Engineer: The target is a DUF4405 domain-containing protein from Methanospirillum: MNRREIHKQVAYPLMACTGIMFITGLGITEPGIITPLTFGLFDKFISFRIHTFLWGPFCILCIIHIWLTKTTHPKKQ

The starting design is a 74-residue minibinder: PPEIEEEQREATRISIIAFPELMSVLRKSVELADDDDADDDEVEELLRKFLALLKIFIATQPKLVEISIRKENQ

Folding the sequences together gives this model.
């Protein structure tokens, strides 16, 4: 597996994780809007649980993404 | 209480502004990963922008949870 494939395999899950954290964050603060738009899936309780749970994977993916960006394009001396 | 509602609206507003930019930076990272001709300065600037937006996101998301807990306790 080359650097490009690993970079994409981290970036896409990171985008998904960020999006879900954003939506669940809004589900915590604006459940009157988010819960109906998600057909009842993201009520305030579920949004709170998912948002809190995703912090671990989010941090790990962020660290990996930063590392890959630095190692994929190291500055030449 | 009006103070809590204002604090929640502020955190929500910041999240709405930061999220599209963070997603754009991630999409650009994918594009540059596929581009053999990517300028090293462009990649470094993208990383700096990602870190800045990440700091904003990390600051606002726990705040949403904290404010929600405080409202529920009232």
């Amino acid at each position: 597996m080359n650097r490009r494939e690993i970079h994409k395999q981290v970036a896409y899950p990171l985008m998904a994780c960020t999006g879900i954290m954003f939506i669940t964050g809004l589900g915590i603060t604006e459940p009157g809007i988010i819960t109906p738009l998600t057909f009842g899936l993201f009520d305030k309780f579920i949004s709170f649980r998912i948002h809190t749970f995703l912090w671990g994977p989010f941090c790990i993916l962020c660290i990996i993404h930063i590392w890959l960006t630095k190692t994929t394009h190291p500055k030449k001396q | 209480p009006p103070e809590i509602e204002e604090e929640q609206r502020e955190a929500t507003r910041i999240s709405i502004i930061a999220f599209p930019e963070l997603m754009s930076v991630l999409r650009k990272s994918v594009e540059l990963a596929d581009d053999d001709d990517a300028d090293d300065d462009e990649v470094e600037e993208l990383l700096r922008k990602f870190l800045a937006l990440l700091k904003i996101f990390i600051a606002t998301q726990p705040k949403l949870v904290e404010i929600s807990i405080r409202k529920e306790n009232q």

How does it sit?

Analyst: Two binder helices lie against a largely helical, hydrophobic surface. On the first, F19, L22, M23 and L26 cover the target's stretch from L14 to F22. On the second, L47, F50, L54, F57 and I58 run from target K70 to W55. Binder D34, D36 and E44 form salt bridges with target K8, R4 and K75. All structures and binding effects here are computed, not measured.

Engineer: Taking that as the template, what do I16R, E44K and F50K do?

Analyst: They are predicted to weaken binding. Binder R16 still touches target F22, but K44 loses the salt bridge to target K75. Binder K50 leaves target L14 and hydrogen-bonds to H65 and T69. Putting a charge where a ring sat may be costly, though the replacements cannot be judged separately.

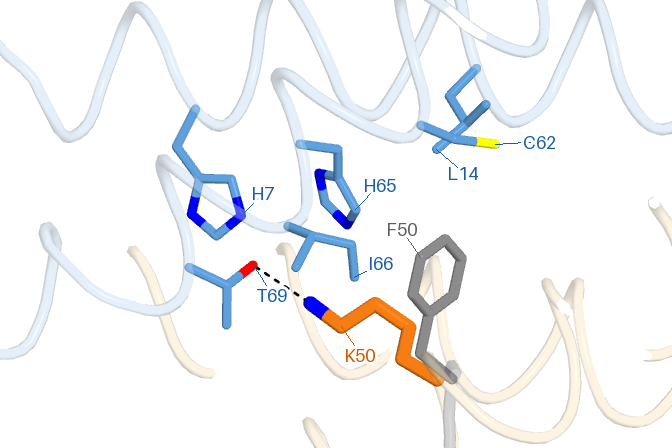
F50K, with the old side chain gray, the new one orange, and target residues including L14, H65, I66 and T69 blue. Each close-up shows one of several predicted models, with close polar atoms joined by dashes; the text goes by what most predictions agree on, which may be fewer bonds.

Engineer: And E44D alone?

Analyst: The prediction is about level, so the template stays. The shorter acid only grazes target K75, which suggests that this salt bridge contributes little.

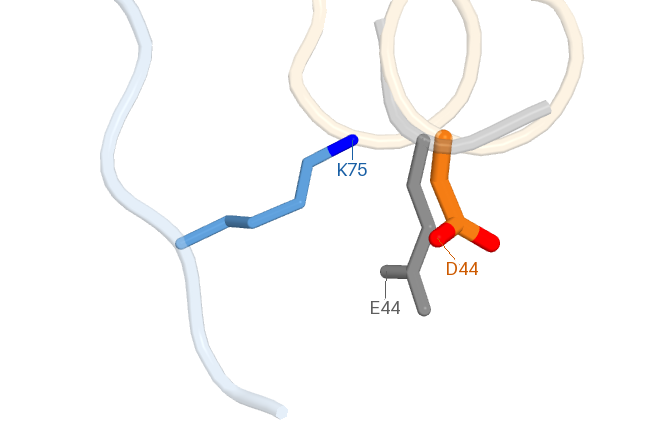
E44D beside target K75.

Engineer: What about Q8E, L47E and V65L?

Analyst: That variant comes out behind in the prediction. Binder E8 stays against target T29, and L65 reaches target H51 and T52 as well as F48. But E47 gives up leucine's contacts with target I66 and T69 and hardly reaches K70. Losing that nonpolar cover is a plausible cause.

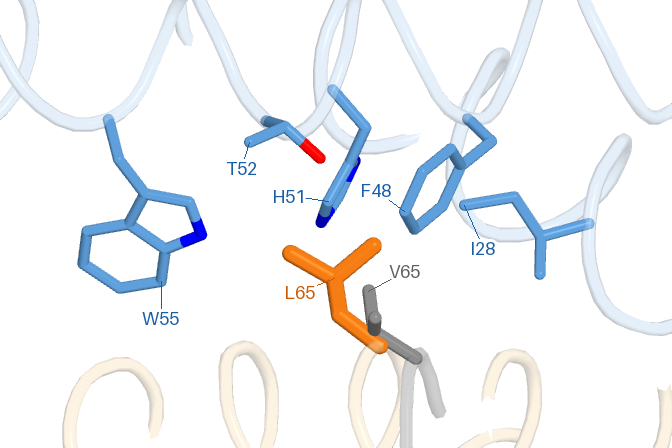
V65L near target F48, H51 and T52.

Engineer: How do P1D and V43E fare?

Analyst: Predicted binding is essentially unchanged, and neither is kept. Binder position 1 makes no lasting contact either way. E43 remains against target H73 and adds a hydrogen bond to it, without evident benefit.

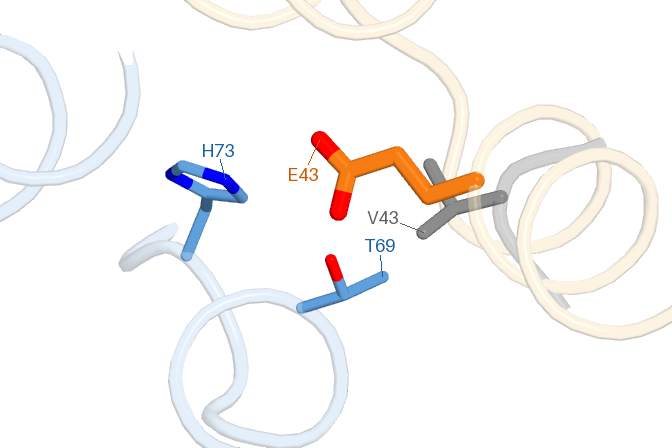
V43E with target T69 and H73.

Engineer: What does F19L do?

Analyst: It makes the design less likely to bind, by the model. Phenylalanine spans target T18, G19 and F22, whereas leucine misses G19. Glycine leaves a hollow on a helix surface, which the broad ring probably fills better. New hydrogen bonds from binder Q8 and S68 to the target backbone do not compensate.

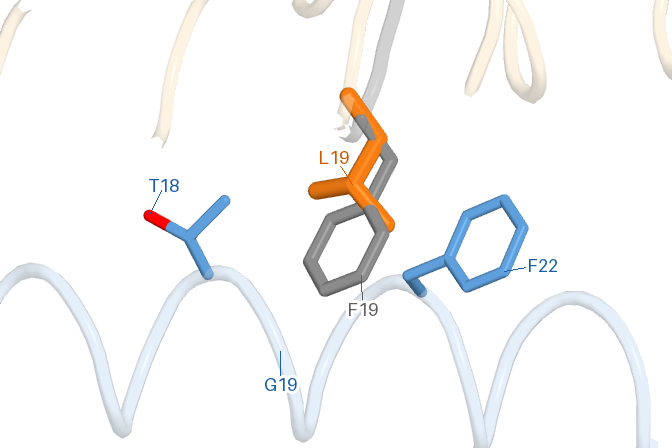
F19L against target T18, G19 and F22.

Engineer: And R27Q with P62I?

Analyst: The pair is predicted to strengthen binding and enters the template. Binder position 27 still just brushes target M15, and I62 rests on target W55 as proline did. Elsewhere, binder Q8 gains hydrogen bonds to target E30 and the T29 backbone, and binder F57 reaches target F22. Removing a proline may let the second helix settle better, but neither replacement is isolated.

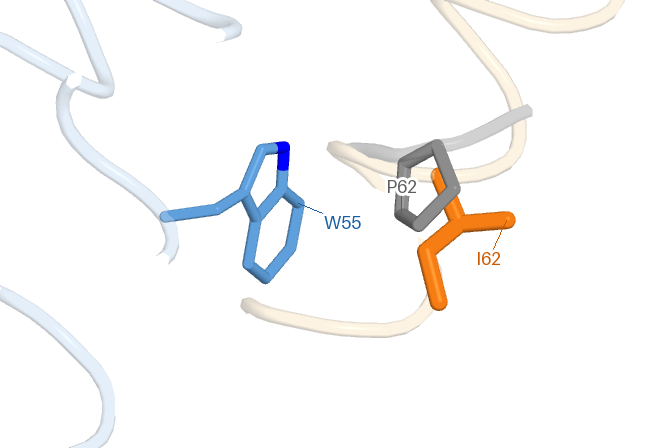
P62I beside target W55.

Engineer: What happens with Q8Y on that template?

Analyst: It falls far behind in the prediction. Tyrosine still touches target T29 but loses the hydrogen bonds to its backbone and to E30. Glutamine's flexible amide seems to suit this target loop in a way the bulky ring cannot match.

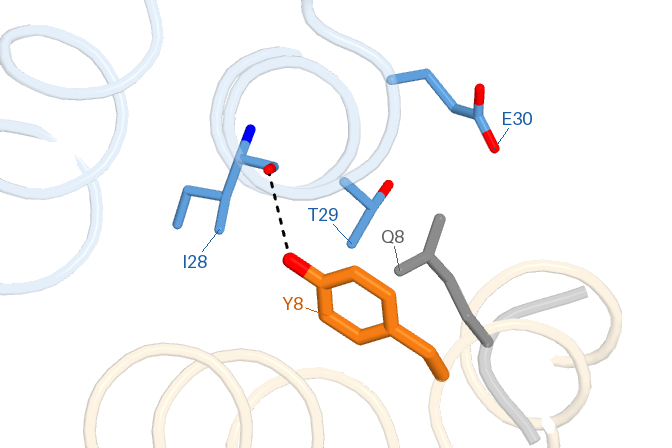
Q8Y near target I28, T29 and E30.

Engineer: What about F19D, Q27E and F57Y?

Analyst: The model makes this variant much less likely to bind. Binder D19 keeps only target F22, and Y57 loses target T18 and F22 while retaining M21 and F58. E27 leans more on target M15, but binder Q8 loses its hydrogen bonds. A short acid in the hollow by target G19 is a likely liability, consistent with F19L.

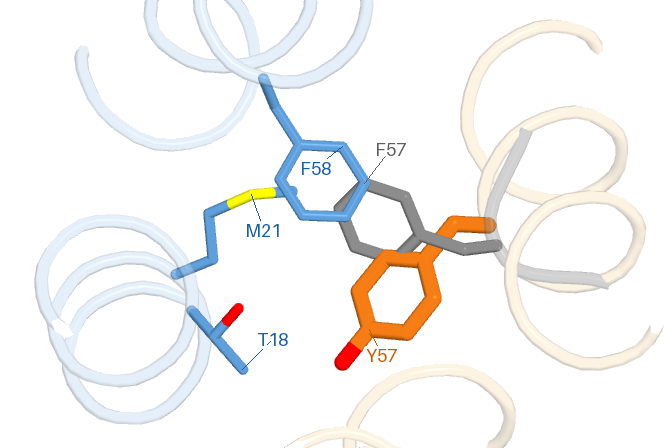
F57Y with target T18, M21 and F58, the old binder overlaid on the new pose.

Engineer: And E6A with A33S?

Analyst: They make no real difference to the prediction, so the template stands. Binder position 6 has no stable partner, and serine sits against target H7 just as the similarly small alanine did.

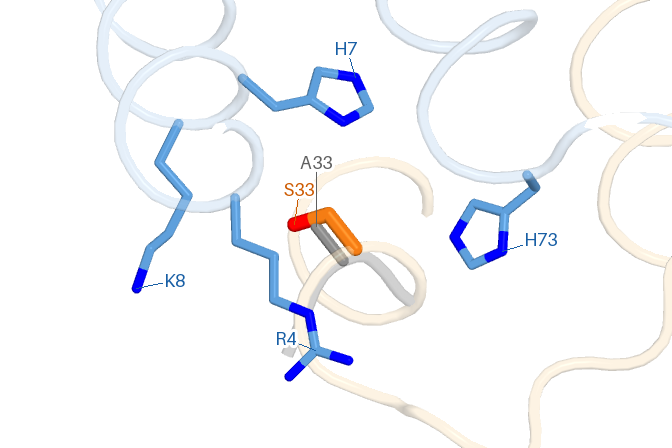
A33S near target R4, H7 and K8.

Engineer: How does L51Y compare?

Analyst: It comes out about even in the prediction and is not adopted. Either side chain rests on target I66, so there appears to be room for a ring but no reward for it.

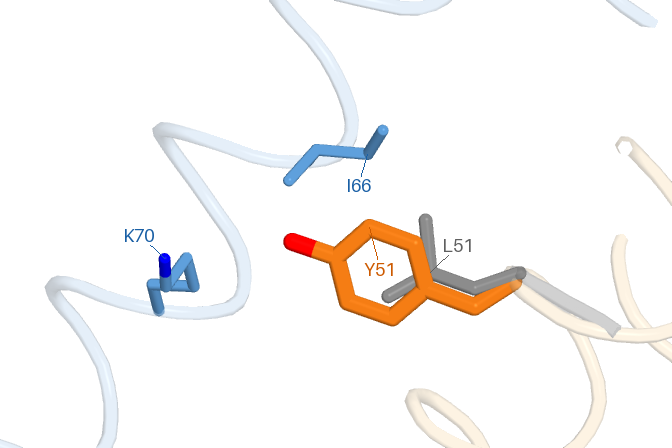
L51Y beside target I66 and K70.

Engineer: What do L47M, F50N and I58F do together?

Analyst: They are predicted to weaken binding greatly. Binder M47 retains only target K70, and N50 trades the ring's packing against target L14, H65 and I66 for a hydrogen bond to H65. The binder's new F58 adds contact with target C59. Both 47 and 50 thus let go of target I66, and uncovering that hydrophobic patch probably outweighs the addition.

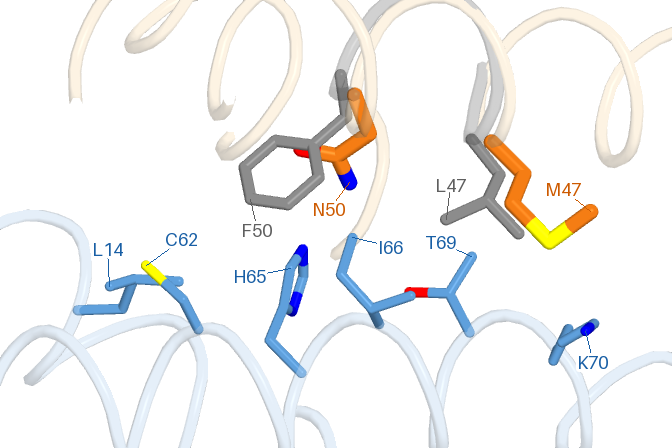
F50N and L47M near target L14, H65, I66, T69 and K70.

Engineer: And S15E, M23R and D36I?

Analyst: This variant is far less likely to bind, by the model. Binder E15 exchanges target F22 for a hydrogen bond to H51, R23 loses methionine's hold on target M15 and T18, and I36 cannot form the salt bridge to target R4. The binder shifts, and its Q8 leaves the target loop. Arginine may be a poor match for that largely nonpolar patch, but the shift makes the cause hard to assign.

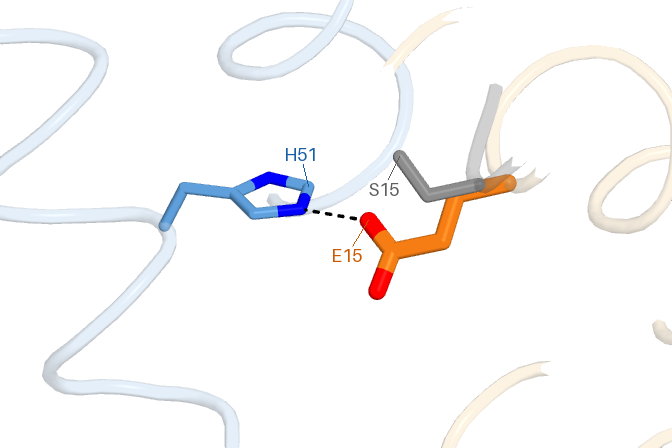
S15E with target H51, the old binder overlaid on the new pose.

Engineer: What about E66D?

Analyst: It comes out ahead in the prediction and joins the template. Neither acid has a lasting target contact. Far along the same helix, binder D40 now touches target H73 and K76, with a backbone hydrogen bond to H73. The contacts do not explain how the replacement leads to that.

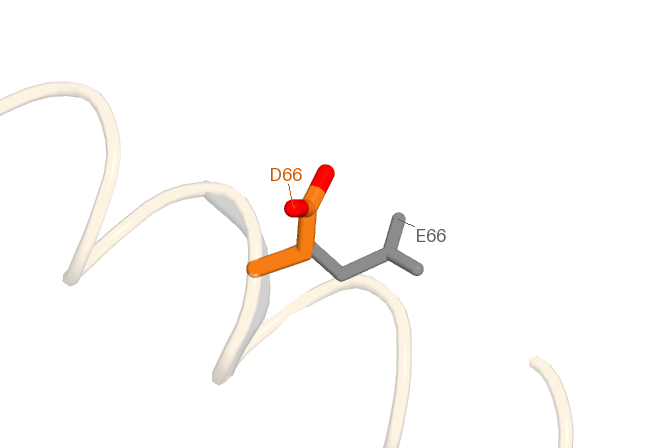
E66D, with no target residue near enough to draw.

Engineer: How do L26N and L64R fare?

Analyst: A large loss of binding is predicted. Binder L26 nestles among target L14, M15 and H65. Asparagine keeps M15 and hydrogen-bonds to H65 and the A11 backbone, but loses L14. Binder R64 adds target L26 to G25 and T29, while binder D40 loses its contacts. Both replacements put polar groups where leucine sat, and the cost of shedding their water may go unpaid.

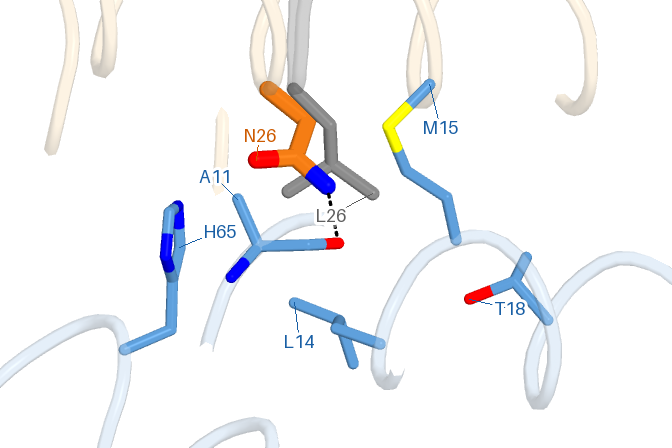
L26N among target A11, L14, M15 and H65.

Engineer: And A33D, A38D and E42D?

Analyst: They leave the design behind the template in the prediction. Binder D33 gains a hydrogen bond to target H7, D38 gains one to target H73, and D42 has no steady partner. Meanwhile binder D40 loses target H73. Crowding more acids around an already acidic binder loop could be the problem.

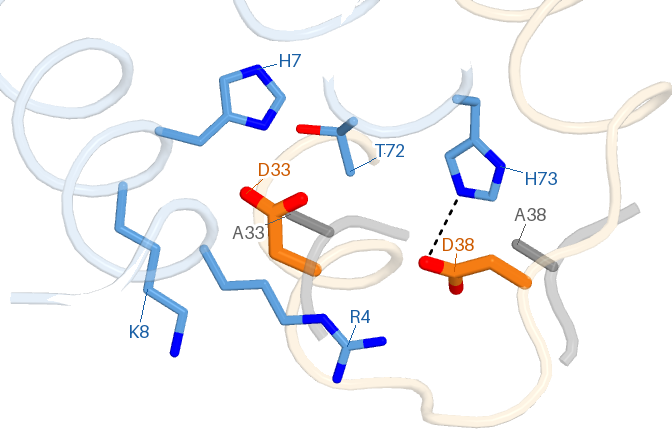
A33D and A38D near target R4, H7 and H73.

Engineer: What about F19Q, L26I and L54Y?

Analyst: The combination is predicted to weaken binding. Binder Q19 loses target T18 and G19, I26 swaps target H65 for A11, and Y54 reaches target T18 with a hydrogen bond while keeping F58 and C62. Binder D40 also disengages. Losing the ring at 19 fits the earlier results there, though the other replacements may contribute.

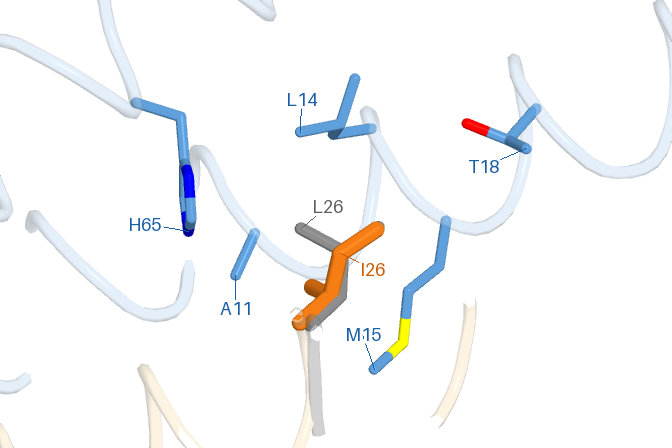
L26I among target A11, L14, M15 and H65.

Engineer: What do D39S and F50Y do?

Analyst: The model rates them about equal to the template, which stays. Binder position 39 has no regular contact. Y50 loses target L14 but still lies against H65 and I66. Set beside the lysine and asparagine variants, this suggests that a ring here matters more than reaching L14.

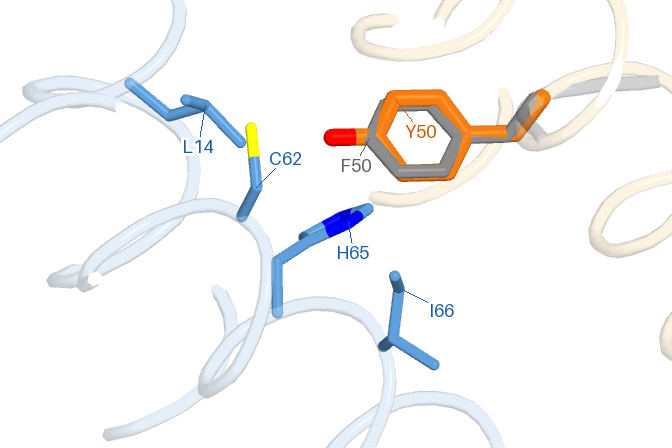
F50Y with target L14, C62, H65 and I66.

Engineer: And A33V, D40L and L51I?

Analyst: That variant is more likely to bind, by the model, and becomes the template. Binder V33 keeps the backbone hydrogen bond to target R4 and extends its packing from H7 to R4 and K8, as binder V30 leaves K8. L40 rests on target H73 without the earlier hydrogen bond or K76 contact, and I51 stays on target I66. Added nonpolar contact at this end may help, but no single replacement can take the credit.

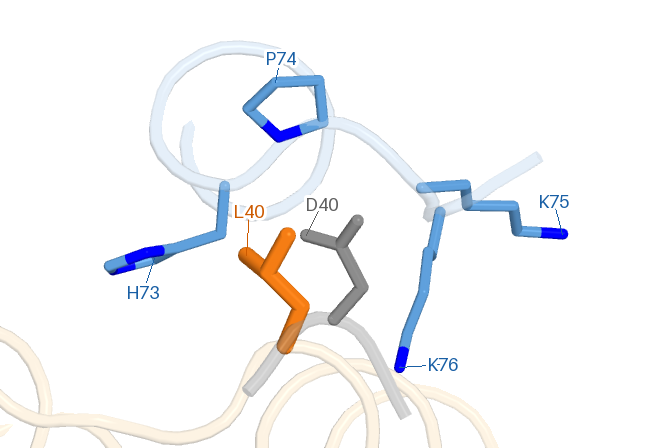
D40L near target H73, P74, K75 and K76.

Engineer: Which design is best overall?

Analyst: The one carrying R27Q, A33V, D40L, L51I, P62I and E66D: PPEIEEEQREATRISIIAFPELMSVLQKSVELVDDDDADLDEVEELLRKFIALLKIFIATQIKLVDISIRKENQ

It comes out far ahead of the starting design in the prediction, and its interface is modelled with confidence.

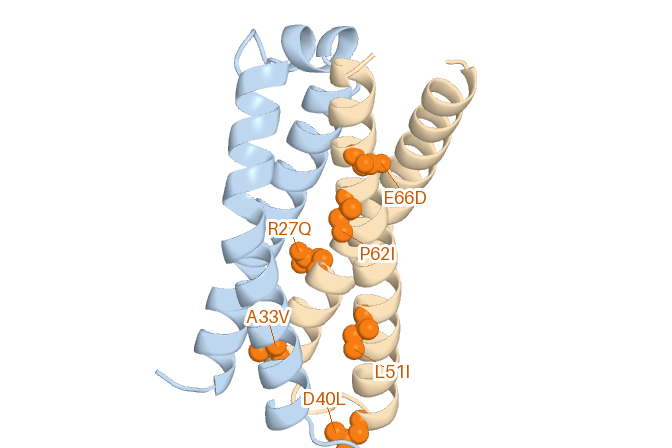
The final complex, with the target pale blue, the binder pale orange and side chains that differ from the start as orange spheres.

Engineer: So what does this target want from a binder?

Analyst: The predictions favor a long hydrophobic face with polar contacts at its ends. The clearest evidence is for binder F19, a ring over target T18, G19 and F22, and binder Q8, an amide that hydrogen-bonds to target T29 and E30. Combined variants suggest keeping the binder nonpolar at 23, 26, 47 and 64, aromatic at 50, and with phenylalanine at 57. The best design also has binder isoleucine at 62 against target W55, valine at 33 by target H7, leucine at 40 on target H73, and acids facing target R4 and K8. Binder D66 is favored for no visible reason.

The predictions argue against shrinking binder F19, putting a bulky ring in place of Q8, or bringing charged or small polar side chains into the hydrophobic face, even where they gain hydrogen bonds.